Designing a nanobody against an Immunity protein 30 domain-containing protein

Target sequence: MDSQLVDPYELQLRKALDKVLPDAYESLKTLDQMPIEIGMKVLGVLVNYACESQNITVITLARDAIKKIPLKWLTQYYPEVVNRSIDWADEWQYIRLLEVTREVAPELLKVFIDRGLFSENDEIHETAEYFRSKQS

Starting nanobody (VHH) sequence: QVQLQESGGGLVQPGGSLRLSCAASGSISSRTYVGWYRQAPGKQREPVAISFSPDIILYAEPVKGRFTISRDNAQNKVYLQMNSLKPEDTAVYYCWLFFYGEPIQSWGQGTQVTVSS

This is the structural model for those sequences.
Amino acid sequence: MDSQLVDPYELQLRKALDKVLPDAYESLKTLDQMPIEIGMKVLGVLVNYACESQNITVITLARDAIKKIPLKWLTQYYPEVVNRSIDWADEWQYIRLLEVTREVAPELLKVFIDRGLFSENDEIHETAEYFRSKQS
Amino acid sequence: QVQLQESGGGLVQPGGSLRLSCAASGSISSRTYVGWYRQAPGKQREPVAISFSPDIILYAEPVKGRFTISRDNAQNKVYLQMNSLKPEDTAVYYCWLFFYGEPIQSWGQGTQVTVSS
């Protein structure tokens, strides 16, 4: 009976995506067929949710949604979208960025770790060093 | 695969300057991160300067204001201008390219920079 109810956090995510592209949540597997600027805005919404500081349920839903995007398109545009969508000086967004990158675009992880090594924010620099030490 | 060759290293006195060059065997584009890393004896290889885009160029704190990364995509070259050199800049310097749409990265073989009186 309750299996037909939409998760409130999934509904929140769907509504945010709909503002950019109607039914975007259902179209993620074919995002590479959309105009590039629309696809990048959709990914930007997902990245913002995937990098939230506290709400693990919406974070997880956003990261799972990113995984539906065709990998070649994702890898191609993820760096530019992330650069515009997060605050690289905010230690919580940076930590979350490294987590989601490890999960959905691991070949970019080293570059984003190295970017944090340039930060004057001690927490970001320490986070980057920690992630760097865990790479083989 | 793109091959990288550094040049321009050598021995220089403190306060001196060097310009490192990196020749790439393949095309460098607007979708290529370019950078320089260095490895001092007994230390980990560390990033020195990375250009993520024309507007996002980051430098390690010890080299800010002294080093400048640049590139010439038409000639497939990357440069590092090093001014006001200090003994602590002594290291092997590596050119690095990352073609993030592939993704593929490439490393040079390294060029020695020694700053000593």
């Amino acid at each position: 009976m309750d299996s037909q109810l939409v998760d409130p956090y999934e509904l929140q995510l769907r509504k945010a995506l709909d503002k950019v592209l109607p039914d975007a949540y259902e179209s993620l597997k074919t995002l590479d067929q959309m105009p590039i600027e629309i696809g990048m805005k959709v990914l930007g919404v997902l990245v913002n949710y995937a990098c939230e500081s506290q709400n693990i349920t919406v974070i997880t839903l956003a990261r799972d949604a990113i995984k539906k995007i065709p990998l070649k398109w994702l890898t191609q545009y993820y760096p530019e979208v992330v650069n515009r969508s997060i605050d690289w000086a905010d230690e919580w967004q940076y930590i979350r960025l490294l987590e989601v990158t490890r999960e959905v675009a691991p070949e970019l992880l080293k570059v984003f770790i190295d970017r944090g090594l340039f930060s004057e924010n001690d927490e970001i620099h320490e986070t980057a060093e920690y992630f760097r030490s865990k790479q083989s | 695969q793109v091959q990288l060759q550094e040049s321009g290293g050598g021995l220089v006195q403190p306060g001196g300057s060097l310009r490192l060059s990196c020749a790439a065997s393949g095309s460098i584009s607007s979708r290529t991160y370019v950078g320089w890393y260095r490895q001092a004896p007994g230390k980990q290889r560390e990033p020195v300067a990375i250009s993520f885009s024309p507007d996002i160029i980051l430098y390690a704190e010890p080299v800010k204001g002294r080093f400048t990364i640049s590139r010439d995509n038409a000639q497939n070259k990357v440069y590092l201008q090093m001014n006001s050199l200090k003994p602590e800049d002594t290291a092997v310097y590596y050119c690095w390219l990352f073609f993030y749409g592939e993704p593929i990265q490439s490393w040079g073989q390294g060029t020695q920079v020694t700053v000593s009186s």

The site on this Immunity protein 30 domain-containing protein is mostly helical. It includes target residues T75, Q76 and P79 and a stretch from E107 to F118, where hydrophobic L108, V111, L117 and F118 lie among charged K110, D114 and R115. The nanobody meets it with all three CDR loops and part of its framework. Numbering is sequential along each chain and follows no antibody scheme. All structures and binding effects here are a prediction model's plausible guesses, not measurements.

1. The first mutation is I50->V in the binder's CDR2, where isoleucine rests against target F118. Checked in silico, it looks like a downgrade from the starting design. The variant cannot be placed confidently on the target, so its contacts are unknown. Valine is one carbon smaller and may fall short of the aromatic ring.

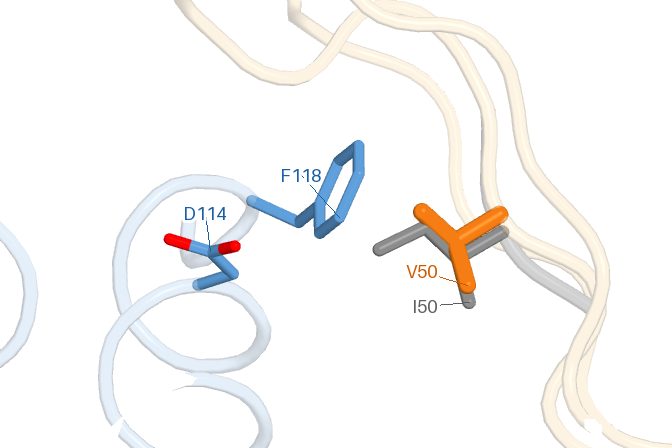
Binder mutation I50->V near target D114 and F118, with the old side chain gray, the new one orange and target residues blue. Only one of the repeated predictions is pictured each time, with dashes for its possible hydrogen bonds; only those that persist from model to model count as bonds in the text.

2. F98->D changes a CDR3 phenylalanine that lies against target L108 and V111. The variant's predicted affinity is lower than that of the starting design. No reliable pose emerges, but the likely cost is putting a small, charged group against hydrophobic side chains that cannot replace its surrounding water.

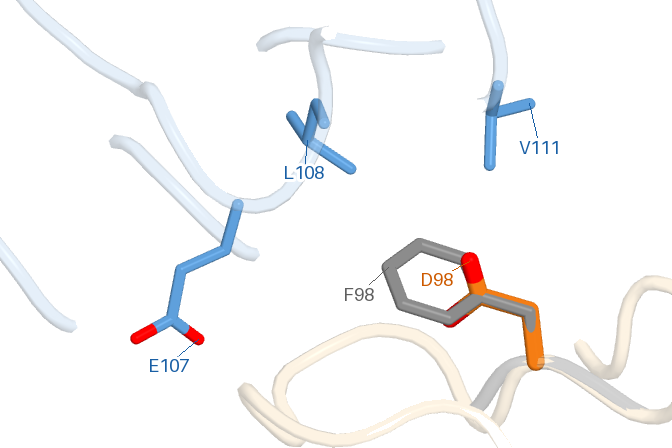
F98->D laid onto the earlier design's pose, with target E107, L108 and V111.

3. L58->I alters a CDR2 leucine touching target R115 and F118. Basically, this mutation pushes predicted binding downward. The new contacts are uncertain. Leucine and isoleucine are the same size but branch at different carbons, so shape probably matters here.

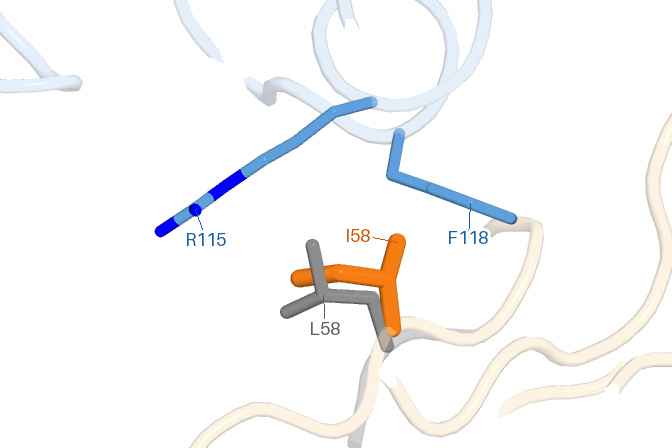
L58->I laid onto the earlier design's pose, with target R115 and F118.

4. F98->L puts an aliphatic side chain in place of the CDR3 ring that meets target L108 and V111. All told, the variant is expected to bind more weakly than the starting design, which remains the best so far. Its placement is unresolved. Together with the aspartate result, this suggests that position 98 needs the bulk or flat face of phenylalanine as well as hydrophobicity.

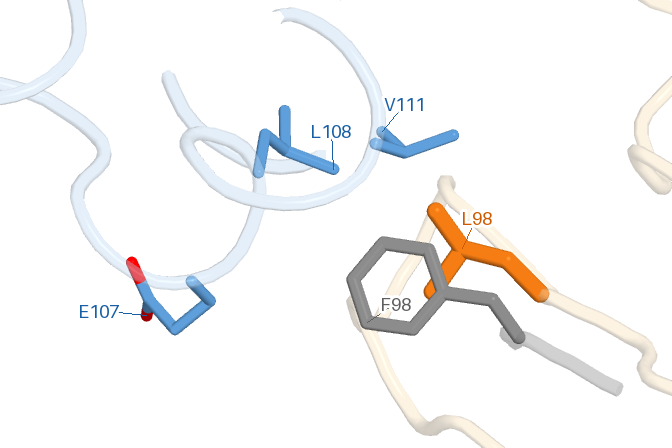
F98->L with target E107, L108 and V111.

5. F52->Y and I56->L come together in CDR2. F52 sits against target V111 and R115, while I56 only grazes target N83 and R115. Checked in silico, the pair looks like an upgrade and becomes the best design so far. Y52 keeps the ring's contacts and adds a hydrogen bond to the backbone of target R115, while L56 stays peripheral. Elsewhere, binder Y37 gains a hydrogen bond to target K110, binder Q105 meets that same lysine, and binder P103 reaches target L108. The new hydroxyl plausibly helps, but neither mutation is tested alone.

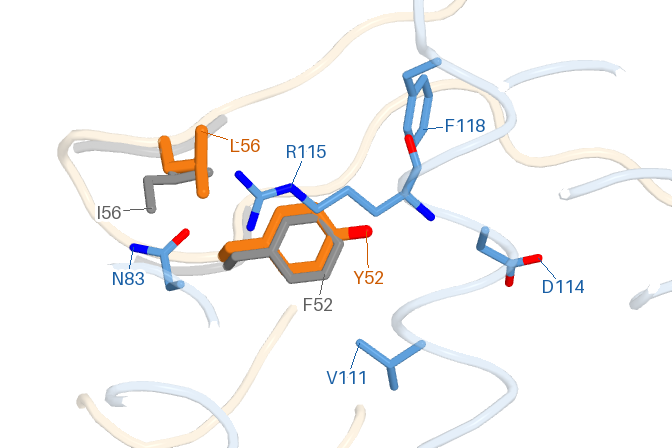
F52->Y and I56->L with target N83, V111, D114, R115 and F118.

6. Y33->F removes the hydroxyl from a CDR1 tyrosine that contacts target V111. Seemingly, affinity falls, as the prediction puts this variant below the best design so far. There is no dependable pose, and the earlier contacts do not explain the drop in this background, since the hydroxyl shows no hydrogen bond to the target.

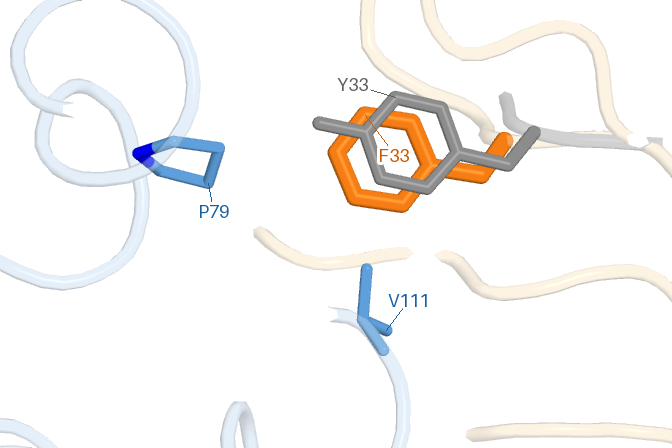
Y33->F with target P79 and V111.

7. This variant combines I50->V and L56->Y in CDR2. I50 leans on target F118, and L56 brushes target N83 and R115. Basically, the pair pushes modelled binding downward and leaves the complex poorly defined. Shortening I50 is unfavorable in variant 1 and may be so again, while the tyrosine's own effect cannot be separated out.

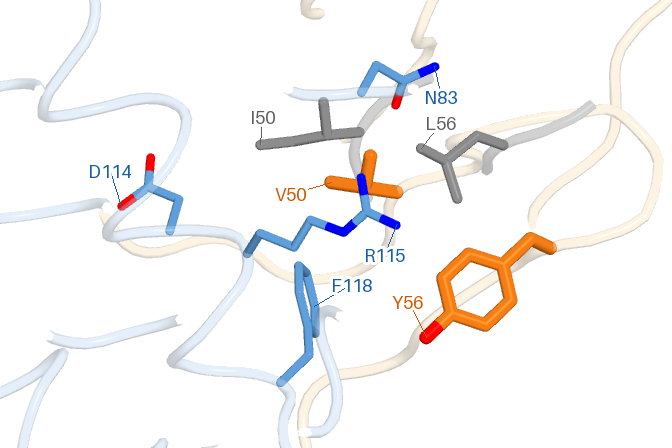
I50->V and L56->Y with target N83, D114, R115 and F118.

8. Y52->S in CDR2 comes with G101->A in CDR3. Y52 lies against target V111 and R115 and hydrogen bonds to the latter's backbone, while G101 scarcely reaches target T75 and Q76. All told, the variant is predicted to bind far more weakly than the best design so far. No trustworthy arrangement is found. Serine gives up the ring, and alanine may crowd or strain the loop, so either could be responsible.

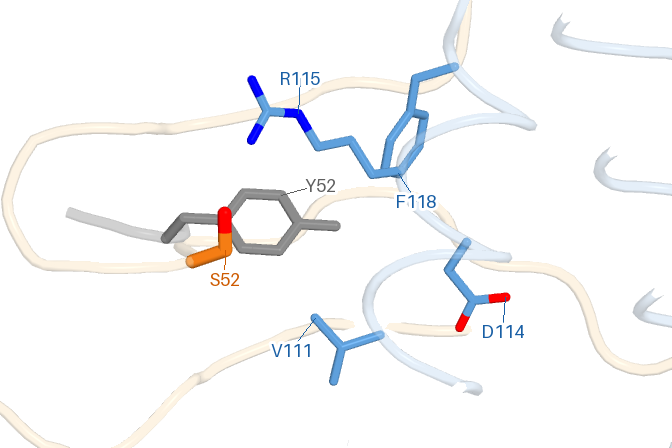
Y52->S with target V111, D114, R115 and F118.

9. L58->F enlarges the CDR2 residue on target R115 and F118, and F98->S shrinks the CDR3 residue on target L108 and V111. Checked in silico, the combination looks like a large downgrade. Its contacts cannot be assigned. Losing the ring at 98 would fit the aspartate and leucine results, although extra bulk at 58 could contribute.

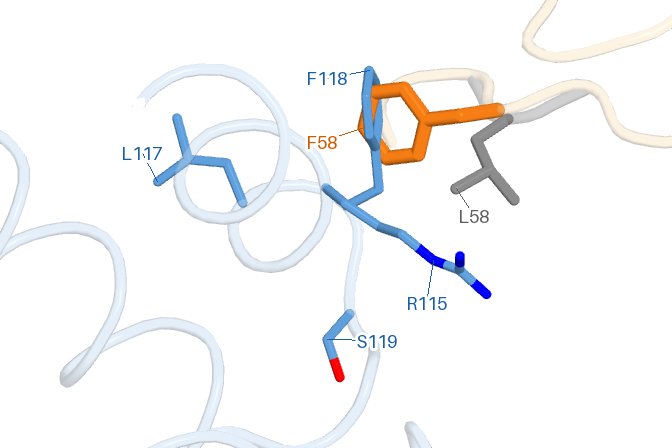
L58->F laid onto the earlier design's pose, with target R115, L117, F118 and S119.

10. G101->L adds a bulky side chain where CDR3 skims target T75 and Q76. The variant's computed affinity is far lower than that of the best design so far. Its position on the target is unclear. Glycine fits tight spaces and allows unusual backbone angles, and the loop may rely on either property.

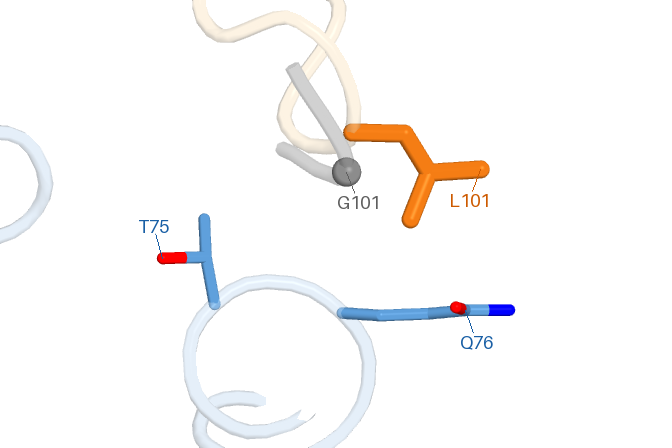
G101->L with target T75 and Q76.

11. P103->N replaces a CDR3 proline in contact with target T75, E107 and L108. Basically, the mutation pushes predicted binding sharply downward. With no credible pose to inspect, one reasonable inference is that a polar amide makes a poor substitute for the proline's nonpolar surface.

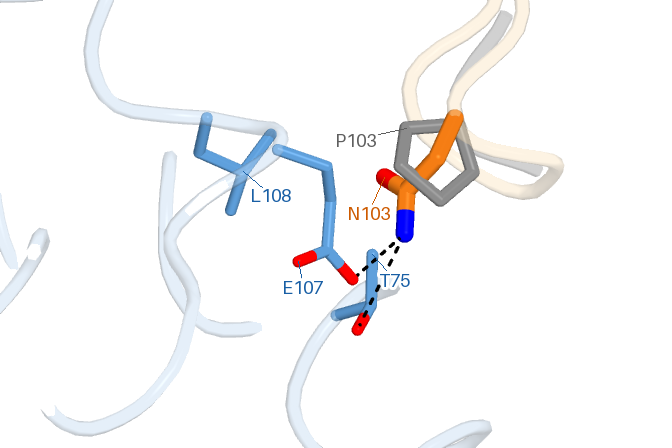
P103->N with target T75, E107 and L108.

12. Q105->E puts a negative charge on a CDR3 residue lying against target K110. All told, the variant is expected to bind more strongly, so E105 joins Y52 and L56 in the best design so far. Glutamate keeps the contact and forms a salt bridge with the lysine. Binder Q44 also gains a hydrogen bond to target R132, while binder P103 loses touch with target L108. The likely benefit is a complementary charge at almost no change in shape.

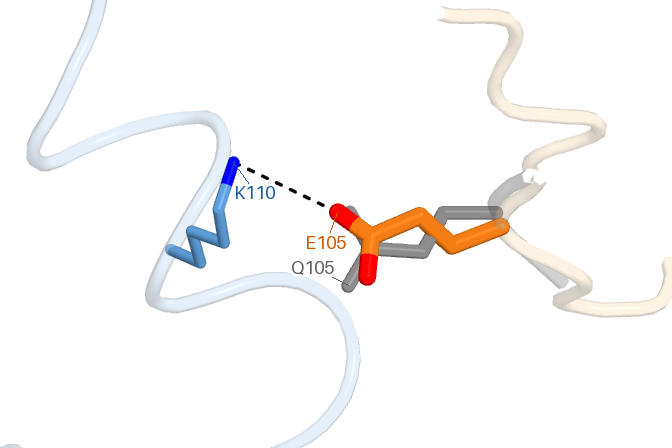
Q105->E with target K110.

13. P103->L changes the CDR3 proline, which at this stage rests on target E107. Checked in silico, it looks like a large upgrade, and it is carried forward. Leucine reaches target T75 and L108 as well as E107. Set beside the asparagine result, this suggests that the position favors nonpolar bulk and does not need proline's rigidity.

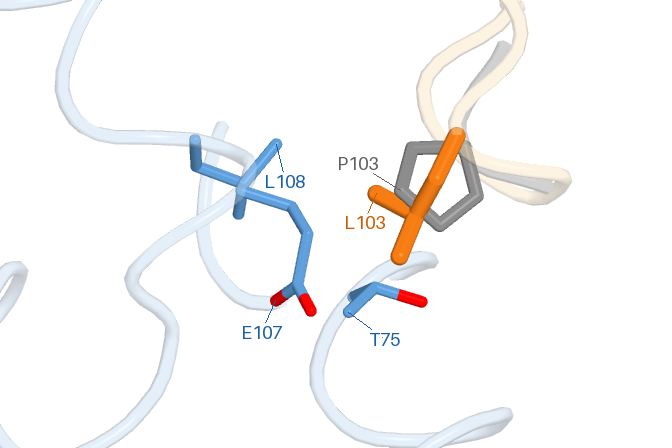
P103->L with target T75, E107 and L108.

14. R31->F and Y33->F both change CDR1, where R31 touches target Q76 and Y33 touches target V111. The variant's predicted affinity is higher than that of the best design so far, and both mutations are kept. F31 stays on target Q76, and F33 meets target P79 as well as V111, while binder L103 loses its contact with target L108. Since Y33->F alone is unfavorable in variant 6, the gain may come from F31, from the pairing, or from the altered CDR3 background.

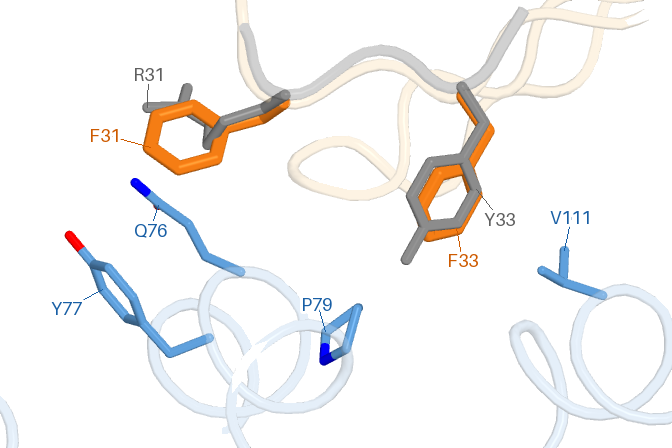
R31->F and Y33->F with target Q76, Y77, P79 and V111.

15. F98->Y and L103->V both change CDR3. F98 covers target L108 and V111, and L103 contacts target T75 and E107. Basically, the pair pushes computed binding downward, and neither is kept. Both new residues retain those partners, and Y98 adds a hydrogen bond to the backbone of target E107, so the contacts do not explain the loss. Burying a hydroxyl may cost more than the bond repays, or valine may fill the space less well.

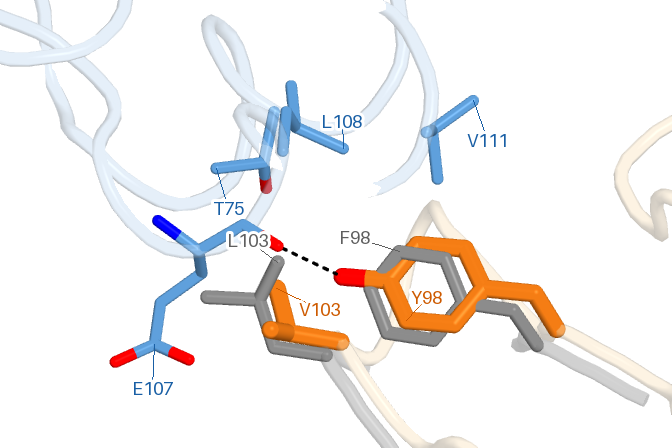
F98->Y and L103->V with target T75, E107, L108 and V111.

The best design overall is variant 14, carrying R31->F, Y33->F, F52->Y, I56->L, P103->L and Q105->E. It is predicted to bind far better than the starting nanobody, and its interface is modelled with confidence.

Final sequence: QVQLQESGGGLVQPGGSLRLSCAASGSISSFTFVGWYRQAPGKQREPVAISYSPDLILYAEPVKGRFTISRDNAQNKVYLQMNSLKPEDTAVYYCWLFFYGELIESWGQGTQVTVSS

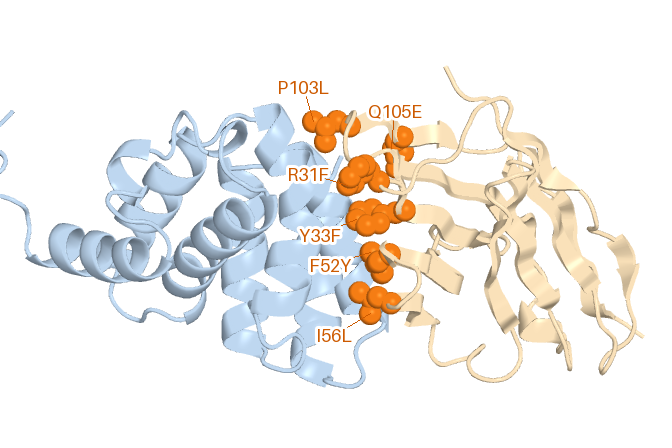
The whole final complex, with the target pale blue, the binder pale orange and side chains that differ from the start as orange spheres.

Against this target, the predictions favor closely fitted hydrophobic contacts bordered by polar ones. Target V111 gathers the binder's aromatic F33, Y52, W96 and F98, with F98 also covering target L108 and the Y52 hydroxyl suited to bonding with the target backbone. Target F118 is met by binder P47, I50, L58 and A60. Nearby, the predictions prefer leucine at binder position 103, glycine at 101, and glutamate at 105 facing target K110. Binder F31 with F33, and Y52 with L56, are supported only as pairs.

The framework adds polar contacts that no mutation tests: binder Y37 with target K110 and D114, binder Q44 and R45 with target R132, and binder K64 with target E120.

In the binder, the predictions argue against shortening I50, rebranching L58, removing the ring at 98, adding bulk at 101 or placing a polar amide at 103. With less certainty, because the evidence comes from paired mutations, they also favor keeping the ring at 52 and leaving the one at 98 without a hydroxyl.